Student: How does this nanobody sit on its target, a response regulator receiver domain-containing protein from Mucilaginibacter?
Target: MPTTILFIEDNTDIRENTTELLELEGYQVITADNGTDGISMAKLHHPNLIISDVVMRGMDGFEVFELLLLDHNTRDIPFIFTSAMSERSHMEKALSIGYCNYLVKPYDDKDLFLIIEKVLGFPR
Starting nanobody: QVQLQESGGGLVQAGGSLRLSCAAAGRTSDINAMGWFRQAPGKEREFVGTMELDEGDTYYADSVKGRFIISRDNAKNTVYLQMNSLKPEDTAVYYCAADIRLSKGSFFYIYWGQGTQVTVSS

Computed backbone of the complex, before any changes:
């Protein structure tokens, strides 16, 4: 079974480009362009990993994470936050909520693959 | 593989000071930052502060700014948490954590110590 990643990103160009990158690396990718749909996709598909932008219109990435923790079926799915450099204050909040998986955009492809590999091979 | 060992916890009166140490062993060349987290009984683990080891830059949670100071030894294998003006709400298990080197601004704290108890009495 290929590893399935749910990728939650409201910027269309970033979402499409990152999806292609992950698929080329051998991952199966499910996408959502907002937090509410991201939660629905997580519950429906039970992905092995969720990657979510922090700043999104409506429900932000922290709210997505908190809501997934309430459901027994999704609370153990590893989660990576992504954020733009201009949003550094969100980094401190991500650090404060535990398992500190945080990737600043624009990121190097190798950093994305490294954090995914470590999160999946080193589950927490 | 990195192993982290905290030390220096204990009982201290409110207003007092305590210094924690975290020693790193193993493949320490890959560590970008070392930091401190804490967890009080029945509460979520929370960030305390971290230091980027190459440049020495530090970041602190608002609840501890001005009271806690992170420093390091010259070999960059040990970081310290100097805790001043301690309050009962600082009572928690304090964990050392280390993140691996990623592109600038990114953090991934993969290595964790077992924790050391700090108890602040009134």
């Amino acid at each position: 079974m290929p590893t399935t990643i749910l990728f939650i990103e409201d910027n269309t160009d970033i979402r499409e480009n990152t999806t292609e990158l992950l698929e080329l690396e051998g991952y199966q990718v499910i996408t959502a362009d907002n937090g509410t749909d991201g939660i629905s996709m997580a519950k429906l598909h039970h992905p092995n990993l969720i990657i979510s932008d922090v700043v999104m219109r409506g429900m932000d990435g922290f709210e997505v994470f908190e809501l997934l923790l309430l459901d027994h079926n999704t609370r153990d799915i590893p989660f990576i936050f992504t954020s733009a450099m201009s949003e550094r204050s969100h980094m401190e909040k991500a650090l404060s909520i535990g398992y500190c998986n945080y990737l600043v955009k624009p990121y190097d492809d190798k950093d994305l693959f490294l954090i995914i590999e470590k999160v999946l091979g080193f589950p927490r | 593989q990195v192993q982290l060992q905290e030390s220096g916890g204990g009982l201290v009166q409110a207003g007092g000071s305590l210094r924690l140490s975290c020693a790193a062993a193993g493949r320490t060349s890959d560590i970008n930052a070392m930091g401190w987290f804490r967890q009080a009984p029945g509460k979520e683990r929370e960030f305390v502060g971290t230091m980027e080891l190459d440049e020495g830059d530090t970041y602190y949670a608002d609840s501890v700014k001005g009271r806690f100071i992170i420093s390091r030894d010259n070999a960059k294998n040990t970081v310290y948490l100097q805790m001043n003006s301690l309050k009962p709400e600082d009572t928690a298990v304090y964990y050392c954590a280390a993140d691996i080197r990623l592109s600038k601004g990114s953090f991934f704290y993969i290595y964790w110590g077992q924790g050391t108890q700090v108890t602040v009495s009134s």

Tutor: Structures and outcomes here are all computed, not measured. With each chain numbered sequentially, CDR3 dominates. Its F107 and Y109 pair backbones with target Y102 and C100, while S103 and S106 hydrogen-bond to target D111 and V104. Binder F108 lies against target N101, I115, K118 and V119, and framework F37 and F47 cover target L95.

Student: Evaluate E52→W/S106→A: better binder, worse binder, or equivalent?

Tutor: Worse, by prediction. E52 in CDR2 has no stable contact, whereas S106 touches target L103 and bonds to the V104 backbone. Alanine lacks that hydroxyl, but the mutant has no reliable pose, and neither mutation can be singled out.

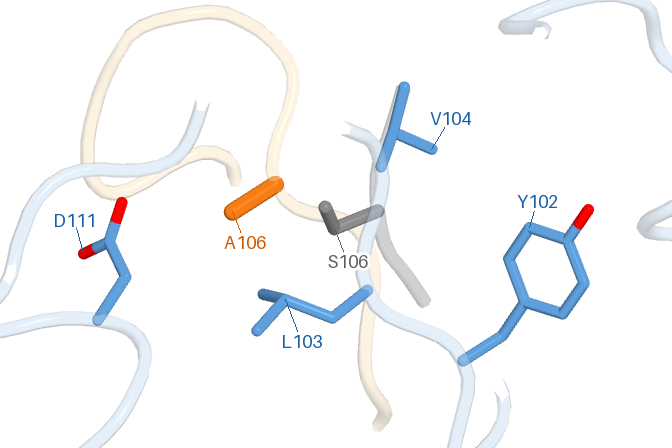
S106→A near target Y102, L103 and V104, with the old side chain gray, the new orange and target residues blue. Each close-up shows one of several predicted models, with close polar atoms joined by dashes; the discussion ignores those that don't recur across predictions.

Student: Is this binder improved by L102→F?

Tutor: It appears not; predicted binding worsens. CDR3's L102 rests against target D111. A rigid ring may fit poorly there, though the mutant's placement is too uncertain to tell.

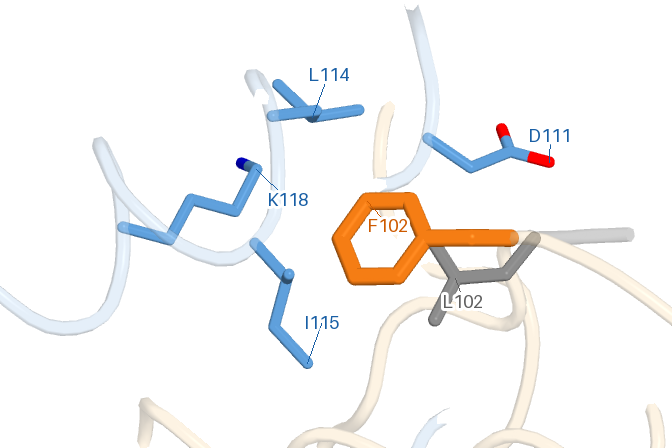
L102→F beside target D111, L114 and I115.

Student: How does E52→W/G105→S affect recognition of the target?

Tutor: Predicted recognition suffers. G105 in CDR3 only grazes target V104 and E52 has no lasting partner, so their contacts don't explain why the mutant finds no convincing pose.

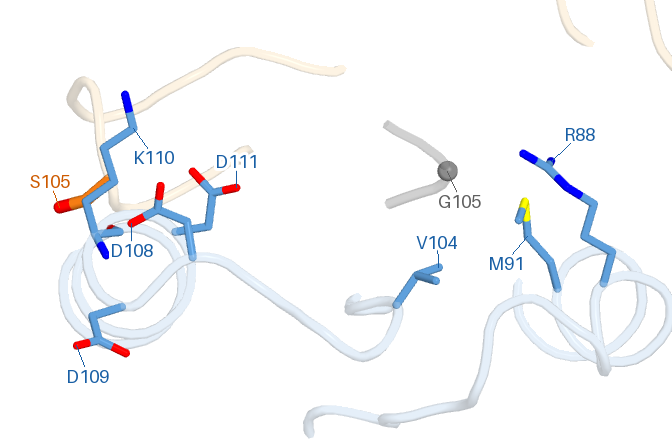
G105→S overlaid on the earlier pose, near target V104 and D111.

Student: Is G105→S/I110→L better, worse or equivalent?

Tutor: Worse, as modelled, with no dependable pose. CDR3's I110 leans on target K118. Leucine keeps the hydrophobicity but moves the branch, while serine restricts glycine's backbone freedom. Either could matter.

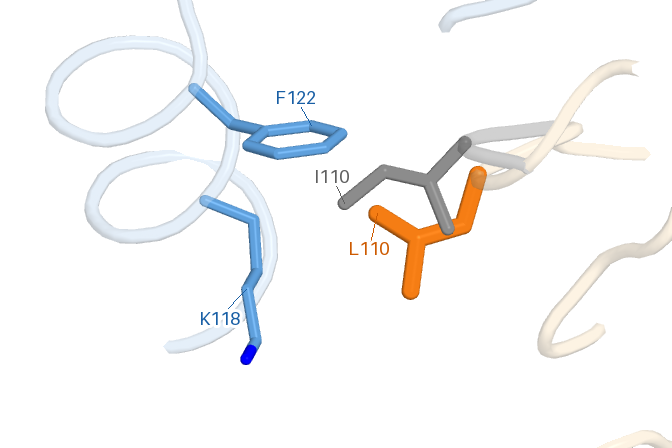
I110→L overlaid on the earlier pose, near target K118 and F122.

Student: Does K104→G improve the binder?

Tutor: Apparently not; expected binding weakens and the placement is uncertain. K104 merely brushes target V104, so lost contact explains little. A glycine next to G105 might make CDR3 too flexible.

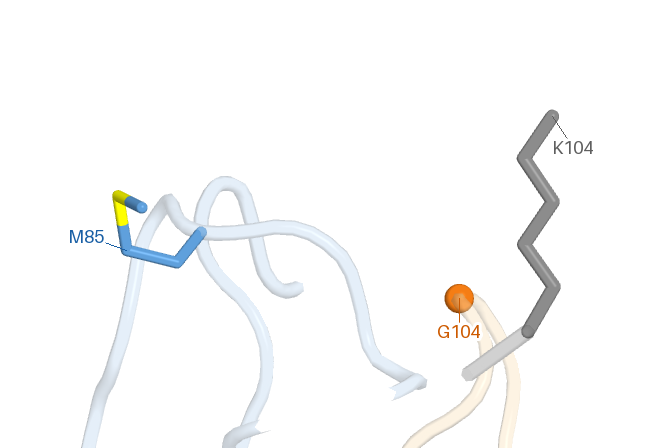
K104→G near target M85.

Student: What does Y109→M do to recognition?

Tutor: It suffers in the prediction, leaving no trustworthy pose. Y109 covers target L95 and C100. Methionine could still pair backbones with C100, so the missing ring is the likelier problem.

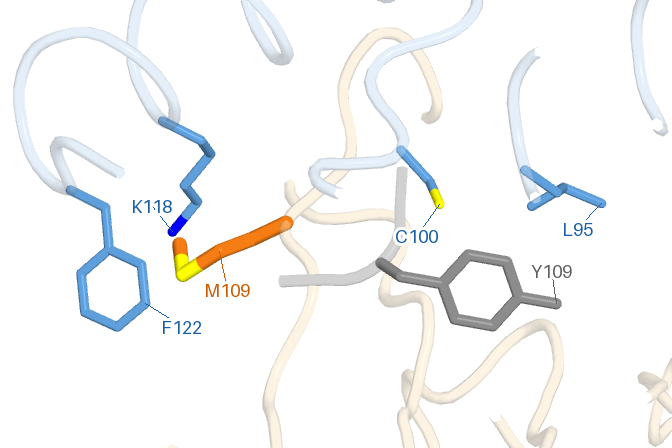
Y109→M overlaid on the earlier pose, near target L95 and C100.

Student: How would you rate L102→M?

Tutor: A worse predicted binder, with no settled pose. Flexible methionine fails like rigid phenylalanine, suggesting that leucine's compact, branched shape suits the spot beside target D111.

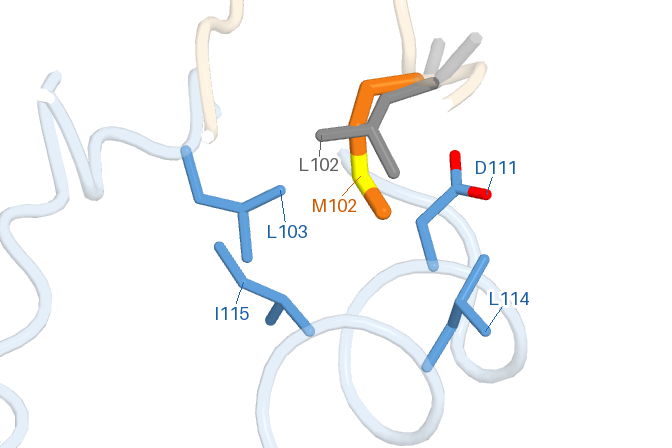
L102→M beside target L103, D111 and I115.

Student: Is the binder helped by D99→L/G105→S?

Tutor: It seems not; computed binding worsens and no clear pose emerges. D99 in CDR3 has no persistent target contact to lose. Every mutant carrying G105→S has fared worse, but always alongside another mutation.

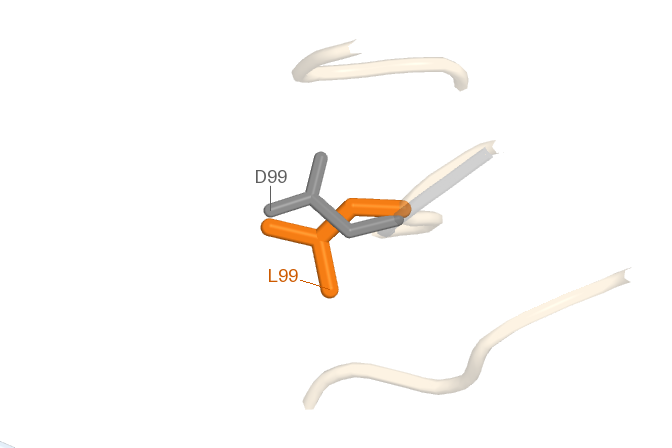
D99→L overlaid on the earlier pose, with no target residue close enough to draw.

Student: Could you explain the effect of I110→Y on recognition?

Tutor: Predicted recognition improves, so this becomes the parent sequence. Isoleucine touches target K118; tyrosine also reaches L114, and its backbone hydrogen-bonds to K118. The broad ring plausibly suits the nonpolar parts of both. Binder L102 gains target I115, while binder I100 loosens from L114, Y109 leaves L95, and S103's backbone releases D111.

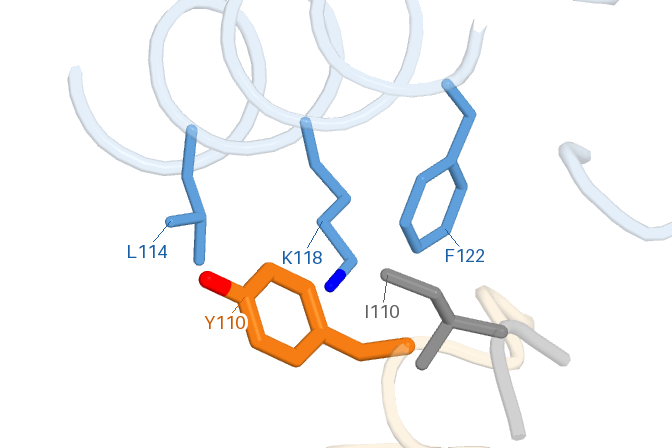
I110→Y beside target L114, K118 and F122.

Student: Evaluate G105→S alone: better, worse or equivalent?

Tutor: Far worse than the parent sequence, by prediction, with no reliable pose. G105 only skims target S86, Y102 and V104, so I infer that the loop needs glycine's backbone angles or small size.

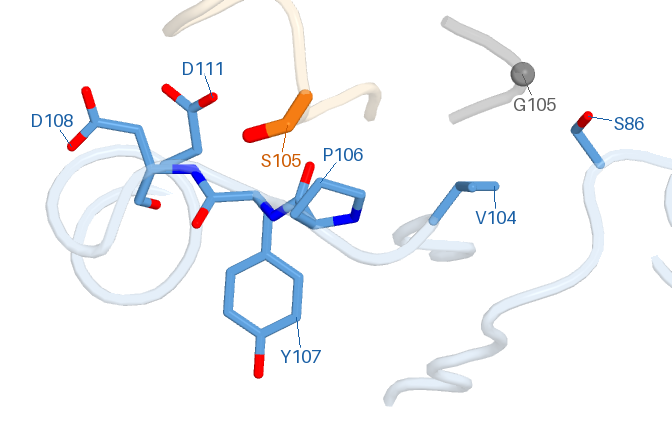
G105→S overlaid on the earlier pose, near target S86, V104 and P106.

Student: Is S106→A alone an improvement?

Tutor: It appears not; predicted binding falls sharply and the pose is unresolved. Serine touches target L103 and bonds to the V104 backbone. Alanine is nearly the same size, which points to the lost hydroxyl.

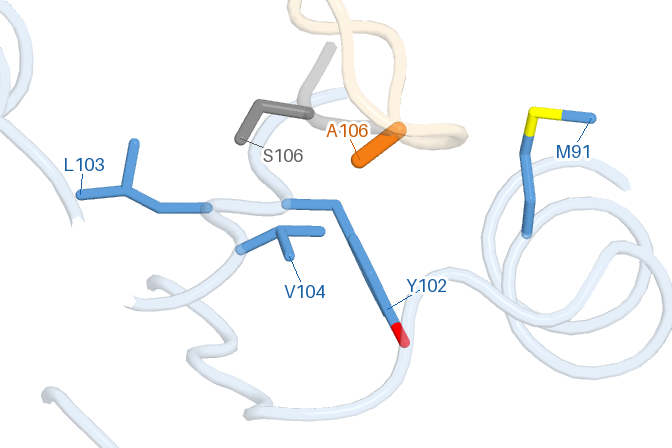
S106→A overlaid on the earlier pose, near target Y102, L103 and V104.

Student: How is recognition affected by S106→F?

Tutor: It suffers greatly in the model, again without a credible pose. Phenylalanine also lacks a hydroxyl for target V104, and its bulk may crowd the strand around L103.

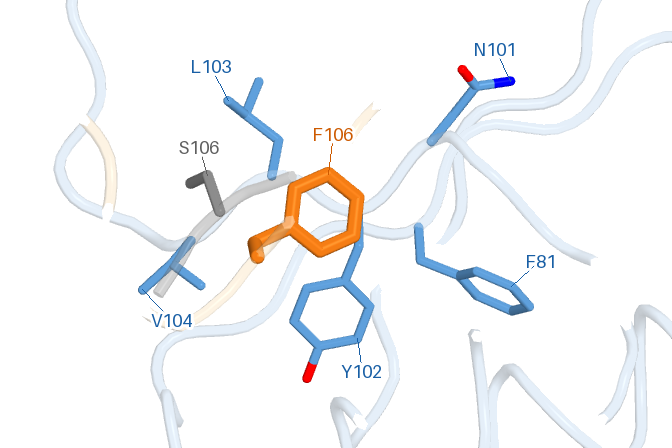
S106→F overlaid on the earlier pose, near target Y102, L103 and V104.

Student: Is F107→L/Y110→E a better, worse or equivalent binder?

Tutor: Worse, as computed, and its placement is doubtful. F107 nestles among target M91, A94, L95, C100 and Y102, where leucine offers less surface. Glutamate might attract target K118, but gives up the ring against it and L114. The effects can't be separated.

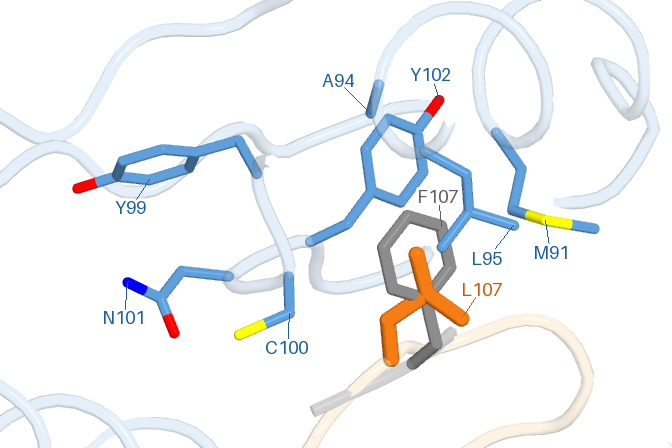
F107→L among target M91, A94, L95 and Y102.

Student: Does I100→Y/S103→R improve things?

Tutor: Apparently not; modelled binding worsens. In CDR3, Y100 presses on target L114, which isoleucine hardly reaches, and R103 bonds to the target backbone at P106 instead of serine's V104. Meanwhile binder Y110 loses L114 and L102 loses I115. The two tyrosines may compete, though neither mutation is isolated.

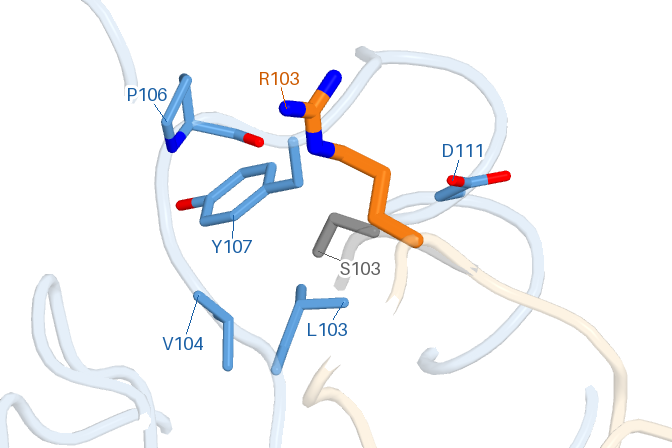
S103→R near target V104, P106 and D111.

Student: Help me understand what E52→W alone does to recognition.

Tutor: Recognition is predicted to improve, and this becomes the parent sequence. Tryptophan lies against target M91, plausibly supplying hydrophobic contact where glutamate has no steady partner. Binder T58's backbone bonds to target R88, Y59 moves from target M91 to L95, and L102 loses I115. The earlier pairs containing E52→W probably suffered from S106→A and G105→S, although their parent sequence differed.

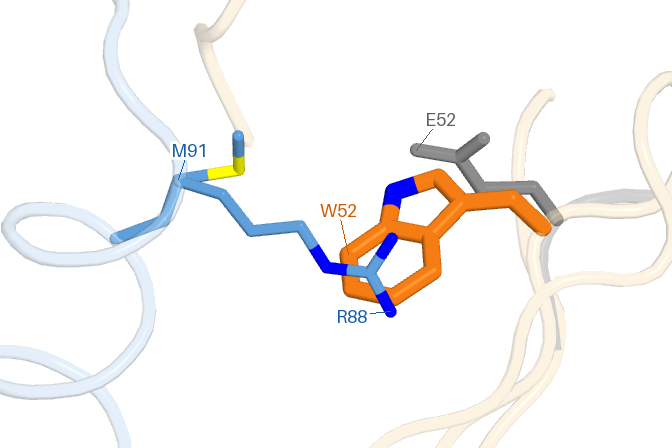
E52→W beside target R88 and M91.

Student: Evaluate K104→Q/F107→L: better, worse or equivalent?

Tutor: A far better predicted binder, and the new parent sequence. Lysine only grazes target S86 and V104, whereas neutral glutamine settles against V104 and P106. Leucine gives up target A94 and C100 but keeps M91, L95 and Y102, including the backbone pairing.

The pose shifts. Binder E55 forms a salt bridge with target R88 and S103's backbone regains D111, although binder E44 approaches the like-charged target D76. Binder T58 loses its bond to R88, S103 its bond to V104, and S106 its contact with L103. Neither mutation can take sole credit, but leucine is evidently tolerated here, casting suspicion on Y110→E in the earlier pair.

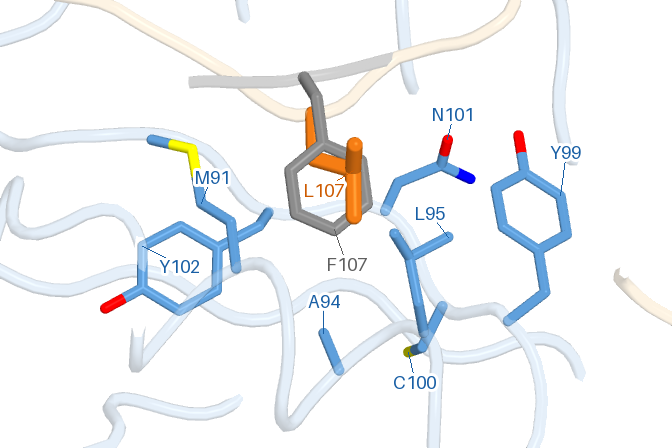
F107→L among target M91, L95 and Y102.

Student: Which design is best overall?

Tutor: The one carrying E52→W/K104→Q/F107→L/I110→Y. It is predicted to bind far better than the start, with moderate confidence in its interface.
Final nanobody: QVQLQESGGGLVQAGGSLRLSCAAAGRTSDINAMGWFRQAPGKEREFVGTMWLDEGDTYYADSVKGRFIISRDNAKNTVYLQMNSLKPEDTAVYYCAADIRLSQGSLFYYYWGQGTQVTVSS

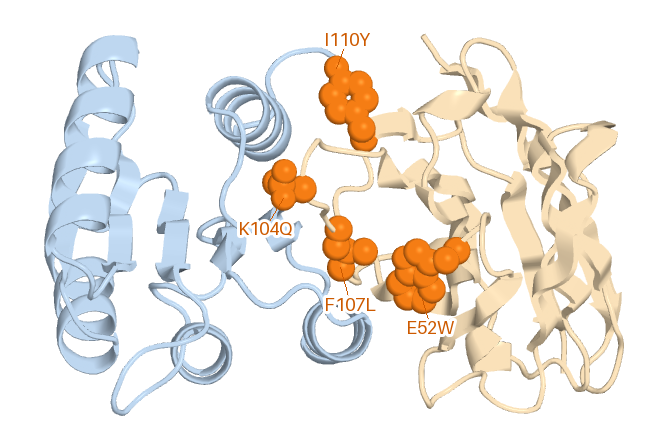
The final complex, with target pale blue, binder pale orange and mutated side chains as orange spheres.

Student: What does this target want from a binder?

Tutor: The predictions favor a CDR3 that pairs backbones with target Y102 and V104, through binder L107 and G105, and hydrogen-bonds to D111 through S103. Around it they favor nonpolar cover: binder L107 on target M91 and L95, F47 and Y59 on L95, F37 and Y109 on Y99, and L102, F108 and Y110 along the D111–K118 helix. Target R88 takes binder W52 against it and salt bridges from E55 and D57. Binder Q104 suits target V104 and P106, though it is only tested together with L107.

In the binder, they favor keeping G105 and S106, although S106's contacts fade in the final pose. They disfavor phenylalanine or methionine at 102, glycine at 104 and methionine at 109 and, less certainly, Y110→E and the pair I100→Y/S103→R.